Client: Which surface does this minibinder cover on osmotically inducible protein OsmC from Cellulomonas sp. 73-92?

The target: MADYQVVVAAGTLRSAAAGAVPWPHRWTAEGVTVEADFTGAHLLHLAAAGCVLNDVFREAQRLGTPVHGVRVTASGGFDSETWRSTGVTYAVDVDSPANPDDVAALLRAVDAVAEIPKALRAGASVERAG

The starting binder: NEAEELAREFVEIMKEAKFPGIALGVVAKKLEERGHEELARALRERYFEEENYDMEAAVRILVKLLRELGFDEAADEIERELLER

Here is the predicted structure of the unmutated complex.
């Protein structure tokens, strides 16, 4: 099955790829770079990646962990018969002068609090209005 | 002295930082580690709700707070190093 991979990045880890799209970002003056096709499948994974990226900024500020750049890659697929997600994975790269233990603690805090990954793990109800 | 040491450390943090909000978070943590818990709390209250500061604005918040709480020498050195052109 196709894997719907997306990348969002900020700071020193912003993508220079020709297909990367700049996107305004409330935590960074430069904005983020986004590598994602505009399909529902890609956008699901972008929501997870973007949420994680933003929580890296929030948690780094809260914890006082210096960060110079962030890149989040998210990917996953859908079952061809049921059309249900087969799972979402994400990976975070951080450019930081902090020691590895502090970076690991930052990423654990982010994974614990990030609301889109939490919603996917728990399963959210979806209703068509009207 | 302590004020001079703090000013030098904060100047380095702010000069090397990529993101103003995270830089002020690092400063707040350093203040806590040095026993300045009330100053760290005041800094967090002033800044953590604002997410898209440019670096000059972040430095001005730090200088103002340091002066309000009596760290005038540190505030003056930081202002001179980071805001004068």
């Amino acid at each position: 099955m196709a894997d719907y991979q997306v990348v969002v990045a900020a700071g020193t880890l912003r993508s220079a790829a020709a297909g990367a799209v700049p996107w305004p970002h409330r935590w960074t003056a430069e904005g983020v770079t986004v590598e994602a096709d505009f399909t529902g499948a890609h956008l699901l994974h972008l929501a997870a990646a973007g949420c994680v990226l933003n929580d890296v900024f929030r948690e780094a500020q809260r914890l006082g962990t210096p960060v110079h750049g962030v890149r989040v890659t998210a990917s996953g697929g859908f079952d061809s018969e049921t059309w249900r997600s087969t799972g979402v994975t994400y990976a975070v790269d951080v450019d930081s002068p902090a020691n590895p233990d502090d970076v690991a603690a930052l990423l654990r805090a982010v994974d614990a609090v990030a609301e889109i990954p939490k919603a996917l793990r728990a399963g959210a109800s979806v209703e068509r209005a009207g | 002295n302590e004020a001079e040491e703090l000013a030098r450390e904060f100047v380095e943090i702010m000069k090397e930082a990529k993101f103003p909000g995270i830089a002020l978070g690092v400063v707040a943590k350093k203040l806590e580690e040095r026993g300045h818990e009330e100053l760290a709390r005041a800094l967090r209250e002033r800044y953590f709700e604002e997410e898209n500061y440019d670096m000059e604005a972040a430095v001005r918040i730090l200088v103002k707070l340091l002066r309000e709480l009596g760290f005038d020498e540190a505030a003056d050195e930081i202002e001179r190093e980071l805001l004068e052109r």

Consultant: It covers a helix carrying target Phe57 and Gln61, the following stretch through His68, and loops around Gly11 and Arg26. All structures and outcomes here are computed, so experiments might tell a different story.

Client: Each round changes the best design so far, the incumbent. How does Lys18His+Phe19Tyr+Val26Tyr+Asn52Trp fare?

Consultant: The modelled interface deteriorates sharply. Binder Lys18 originally forms a salt bridge with target Glu30, while binder Phe19 nestles against target Phe57 and Val67. The variant has no reliable placement, so its contacts are unknown and no single change takes the blame.

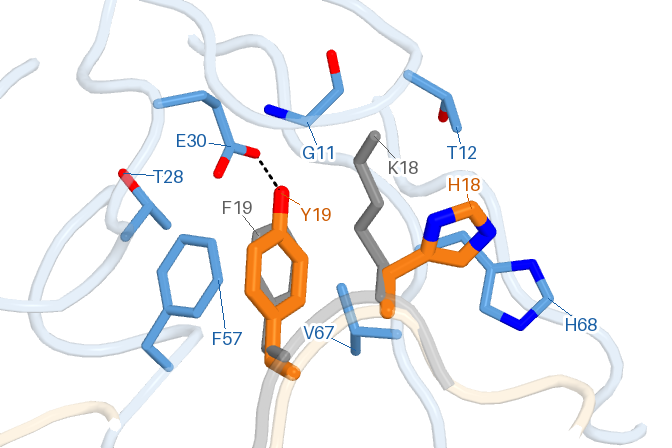
Phe19Tyr+Lys18His near target Glu30, Phe57 and Val67, with old side chains gray, new ones orange and target residues blue. Only one of the repeated predictions is pictured each time, with dashes for its possible hydrogen bonds; the discussion ignores those that don't recur across predictions.

Client: What about Gly25Asn+Arg44Glu+Tyr47Phe+Asn52Asp?

Consultant: The modelled interface deteriorates greatly, leaving the docking uncertain. Binder Asn52 starts with a backbone hydrogen bond to target Arg26, and the other three only graze the target. Added negative charge or crowding might contribute.

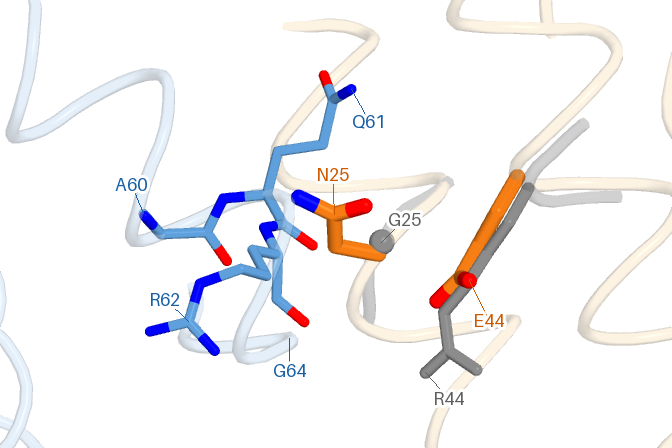
Gly25Asn+Arg44Glu beside target Gln61, Arg62 and Gly64.

Client: And Lys29Arg alone?

Consultant: Despite the conserved charge, the modelled interface deteriorates severely. The lysine, on binder helix 2, rests against target Gly64. With arginine no dependable arrangement emerges, which that contact doesn't explain.

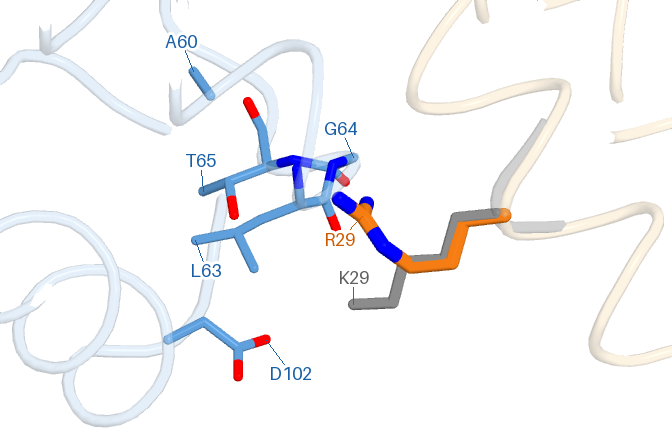
Lys29Arg near target Gly64 and Asp102.

Client: Lys29Tyr, then?

Consultant: Again the modelled interface deteriorates steeply. A neutral ring replaces the flexible, charged chain beside target Gly64, and where the binder would sit becomes unclear.

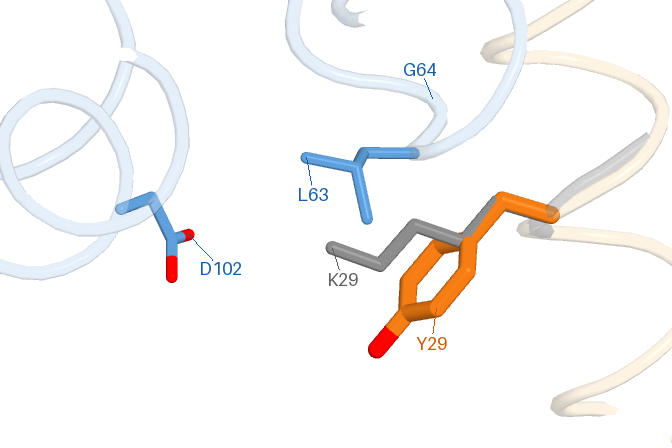
Lys29Tyr near target Leu63, Gly64 and Asp102.

Client: What does Glu51Tyr do?

Consultant: It makes the modelled interface deteriorate heavily, with no trustworthy pose. This binder loop glutamate lies against target Trp27 and pairs with target Arg26, a salt bridge that tyrosine cannot make.

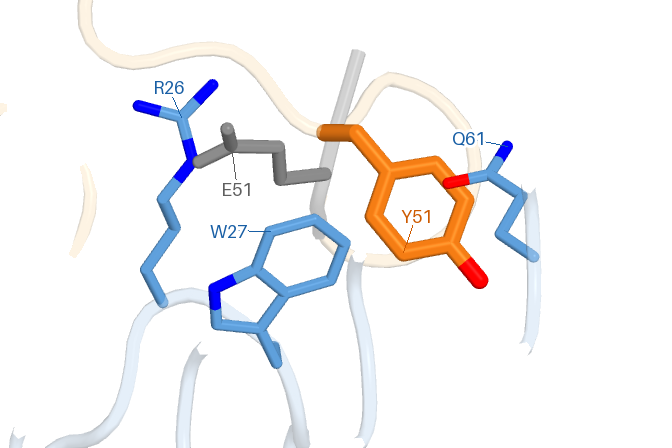
Glu51Tyr beside target Arg26 and Trp27.

Client: How about Glu16Arg+Val26Ser+Phe48Leu+Glu51Lys?

Consultant: The modelled interface deteriorates drastically, and the placement is unresolved. Serine offers less nonpolar surface where binder Val26 meets target Pro66, and lysine could repel target Arg26, but neither effect is isolated.

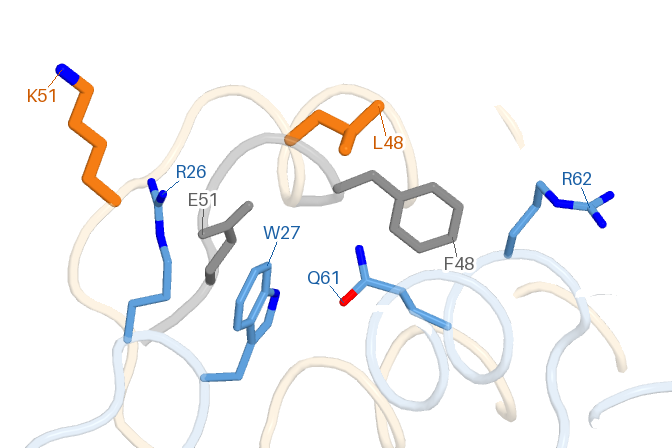
Phe48Leu+Glu51Lys near target Arg26, Trp27 and Gln61.

Client: And Phe19Val+Lys29Phe+Arg44Lys+Phe48Ile?

Consultant: Here too the modelled interface deteriorates greatly. The binder gives up its Phe19 ring against target Phe57 and its Phe48 ring against target Gln61. Smaller replacements may leave gaps, though no credible pose confirms that.

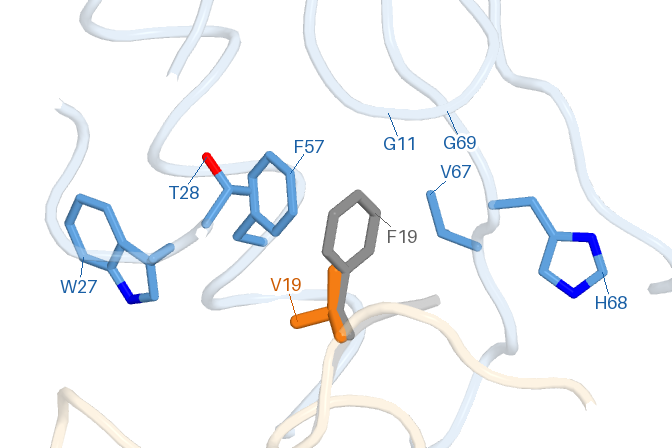
Phe19Val among target Thr28, Phe57, Val67 and His68.

Client: What happens with Ile22Phe?

Consultant: The modelled interface deteriorates sharply. From binder helix 2, isoleucine fits against target Phe57, Ala60, Pro66 and Val67. The variant cannot be placed reliably, suggesting that this nonpolar patch is selective about shape.

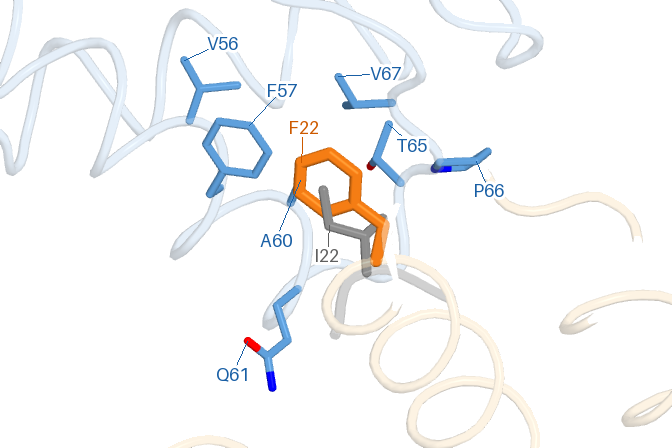
Ile22Phe among target Phe57, Ala60, Pro66 and Val67.

Client: What of Phe19Tyr+Gly25Val+Tyr47Ile+Glu51Gln?

Consultant: By a wide margin, the modelled interface deteriorates. The changes add a hydroxyl to the ring facing target Phe57 and remove the charge paired with target Arg26. With the docking uncertain, the cause stays open.

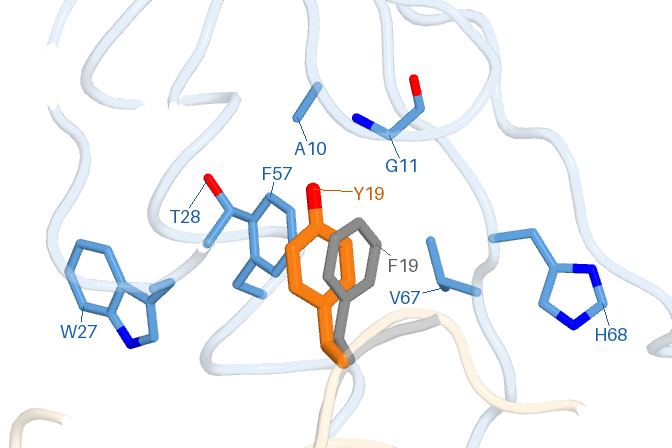
Phe19Tyr near target Gly11, Phe57 and Val67.

Client: And Phe19Asn+Val26Met+Glu51Phe+Glu84Asn?

Consultant: The modelled interface deteriorates, though less dramatically. Binder Asn19 trades broad aromatic packing for a hydrogen bond to the backbone of target Trp27. Binder Met26 and Phe51 keep their predecessors' packing partners, and position 84 still makes no lasting contact. Salt bridges to target Arg26 and Glu30 disappear, and new contacts from binder Arg44 and Tyr53 apparently don't compensate.

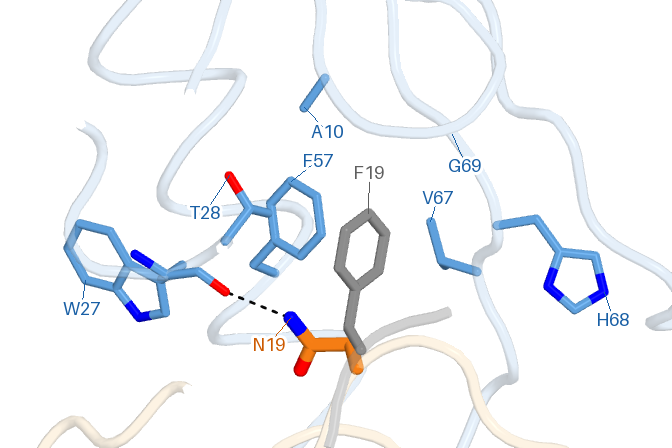
Phe19Asn near target Trp27, Thr28 and Phe57.

Client: How does Gly21Ala+Ile22Glu+Gly25Glu+Asn52Leu turn out?

Consultant: The modelled interface deteriorates severely, without a settled pose. Putting a charge where binder Ile22 meets target Phe57 and Val67 is plausibly costly, but other changes accompany it. The starting design remains the incumbent.

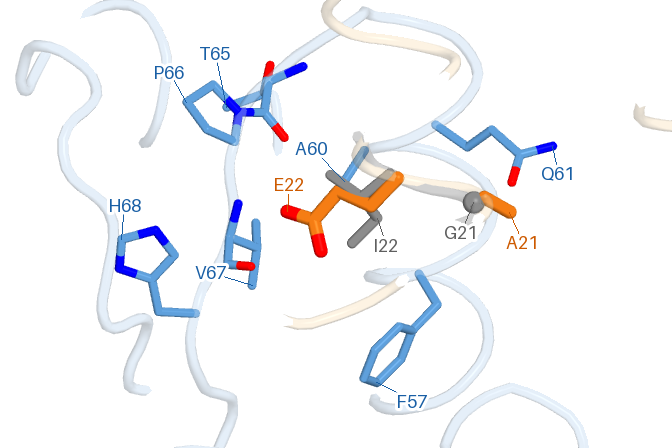
Ile22Glu+Gly21Ala near target Phe57, Gln61 and Val67.

Client: What about Lys29Arg+Tyr47Ile+Glu51Ile+Tyr53Ala?

Consultant: The modelled interface improves, and all four changes enter the incumbent. Binder Arg29 still lies against target Gly64 and adds a salt bridge to target Asp102. On binder helix 3, Ile47 presses against target Gln61, which the tyrosine only brushes. Binder Ile51 lets go of target Arg26 and Trp27, while Ala53, at a previously unengaged binder position, meets target Thr28.

Perhaps the smaller side chain lets that loop settle closer. Since Lys29Arg alone fares poorly, the credit belongs to the combination.

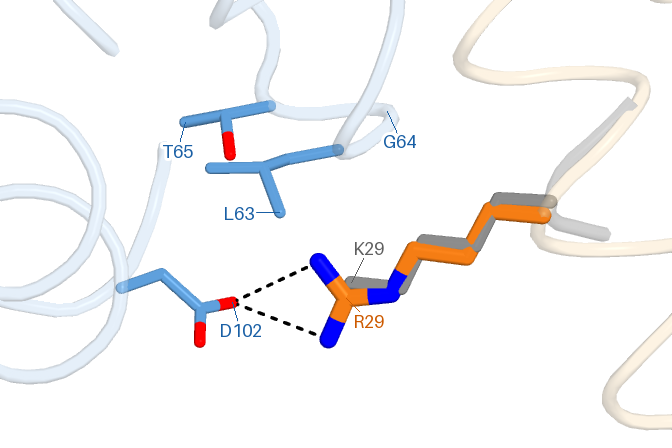
Lys29Arg with target Gly64, Thr65 and Asp102.

Client: And Asn52Thr?

Consultant: With it the modelled interface improves, so threonine is carried forward. The asparagine skims target Trp27, and threonine only skims that residue and target Arg26. Elsewhere, binder Phe19 gains contact with target Ala10, and binder Ala53 with target Trp27. The branched side chain may work indirectly, by shaping the loop.

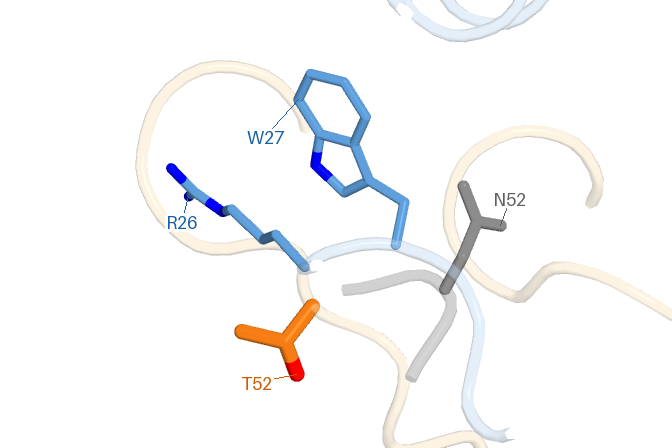
Asn52Thr beside target Arg26 and Trp27.

Client: What does Arg29Met do?

Consultant: The modelled interface deteriorates greatly. Methionine preserves the contact with target Gly64 but loses the salt bridge to target Asp102, suggesting that this charge pair matters in the incumbent.

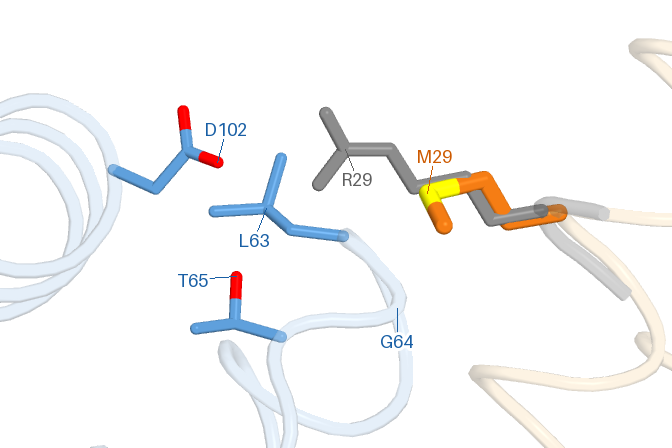
Arg29Met near target Gly64 and Asp102.

Client: How about Ile22Leu?

Consultant: Although the size is the same, the modelled interface deteriorates sharply. Leucine retains target Phe57, Ala60 and Val67 as partners but exchanges Pro66 for Trp27, and binder Val26 loses touch with target Gly64. Moving the branch point may loosen helix 2 from that target loop.

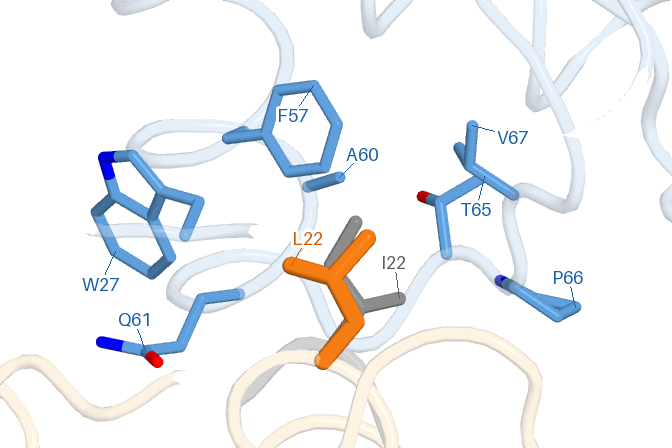
Ile22Leu among target Trp27, Phe57, Pro66 and Val67.

Client: And Thr52Asp?

Consultant: The modelled interface deteriorates steeply, and no convincing placement remains. Threonine's light contact with target Arg26 and Trp27 doesn't explain that, though altered loop shape could.

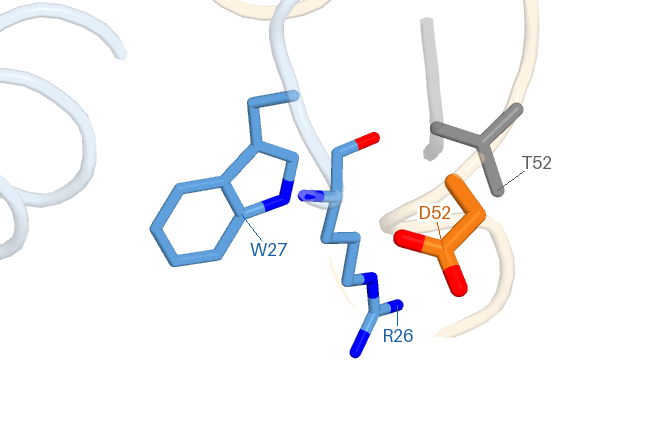
Thr52Asp beside target Arg26 and Trp27.

Client: What comes of Glu16Asn?

Consultant: In this round the modelled interface deteriorates heavily. On binder helix 1, either residue only grazes target His68, so the contacts offer no explanation.

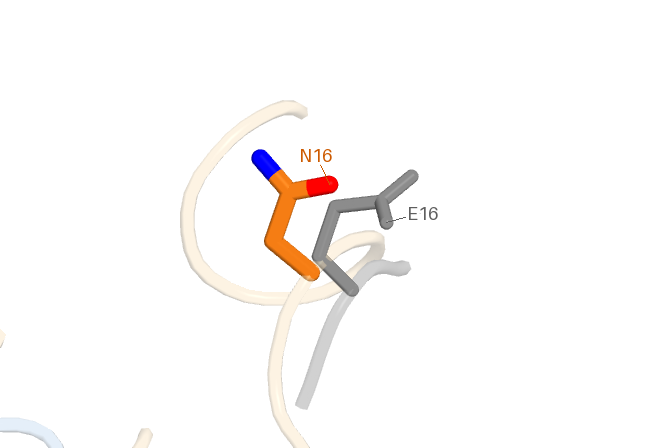
Glu16Asn on the binder, with no target residue near enough to show.

Client: Which design comes out best overall?

Consultant: The one carrying Lys29Arg+Tyr47Ile+Glu51Ile+Asn52Thr+Tyr53Ala. Its modelled interface improves greatly on the start and is predicted with confidence.

Its sequence: NEAEELAREFVEIMKEAKFPGIALGVVARKLEERGHEELARALRERIFEEITADMEAAVRILVKLLRELGFDEAADEIERELLER

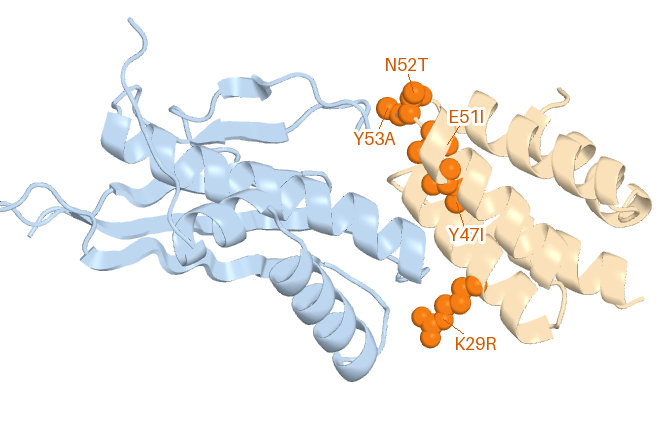
The whole final complex, target pale blue and binder pale orange, with side chains that differ from the start as orange spheres.

Client: So what does this target want from a binder?

Consultant: The predictions favor a closely fitted nonpolar center: binder Phe19 against target Gly11, Phe57 and Val67, with binder Ile22 and Val26 around target Pro66. They favor positive side chains at the edges, binder Lys18 for target Glu30 and, alongside its companion changes, binder Arg29 for target Asp102.

The preferred design also sets binder Ile47 against target Gln61. Its loop carries compact Thr52 and Ala53, with the alanine against target Trp27, Thr28 and Ala29, and binder positions 51 and 53 make backbone hydrogen bonds to target Arg26.

The predictions argue against reshaping binder Ile22, neutralizing Arg29, or placing aspartate at 52 or asparagine at 16. Replacing binder Phe19 also looks unfavorable, although that evidence comes only from combined changes.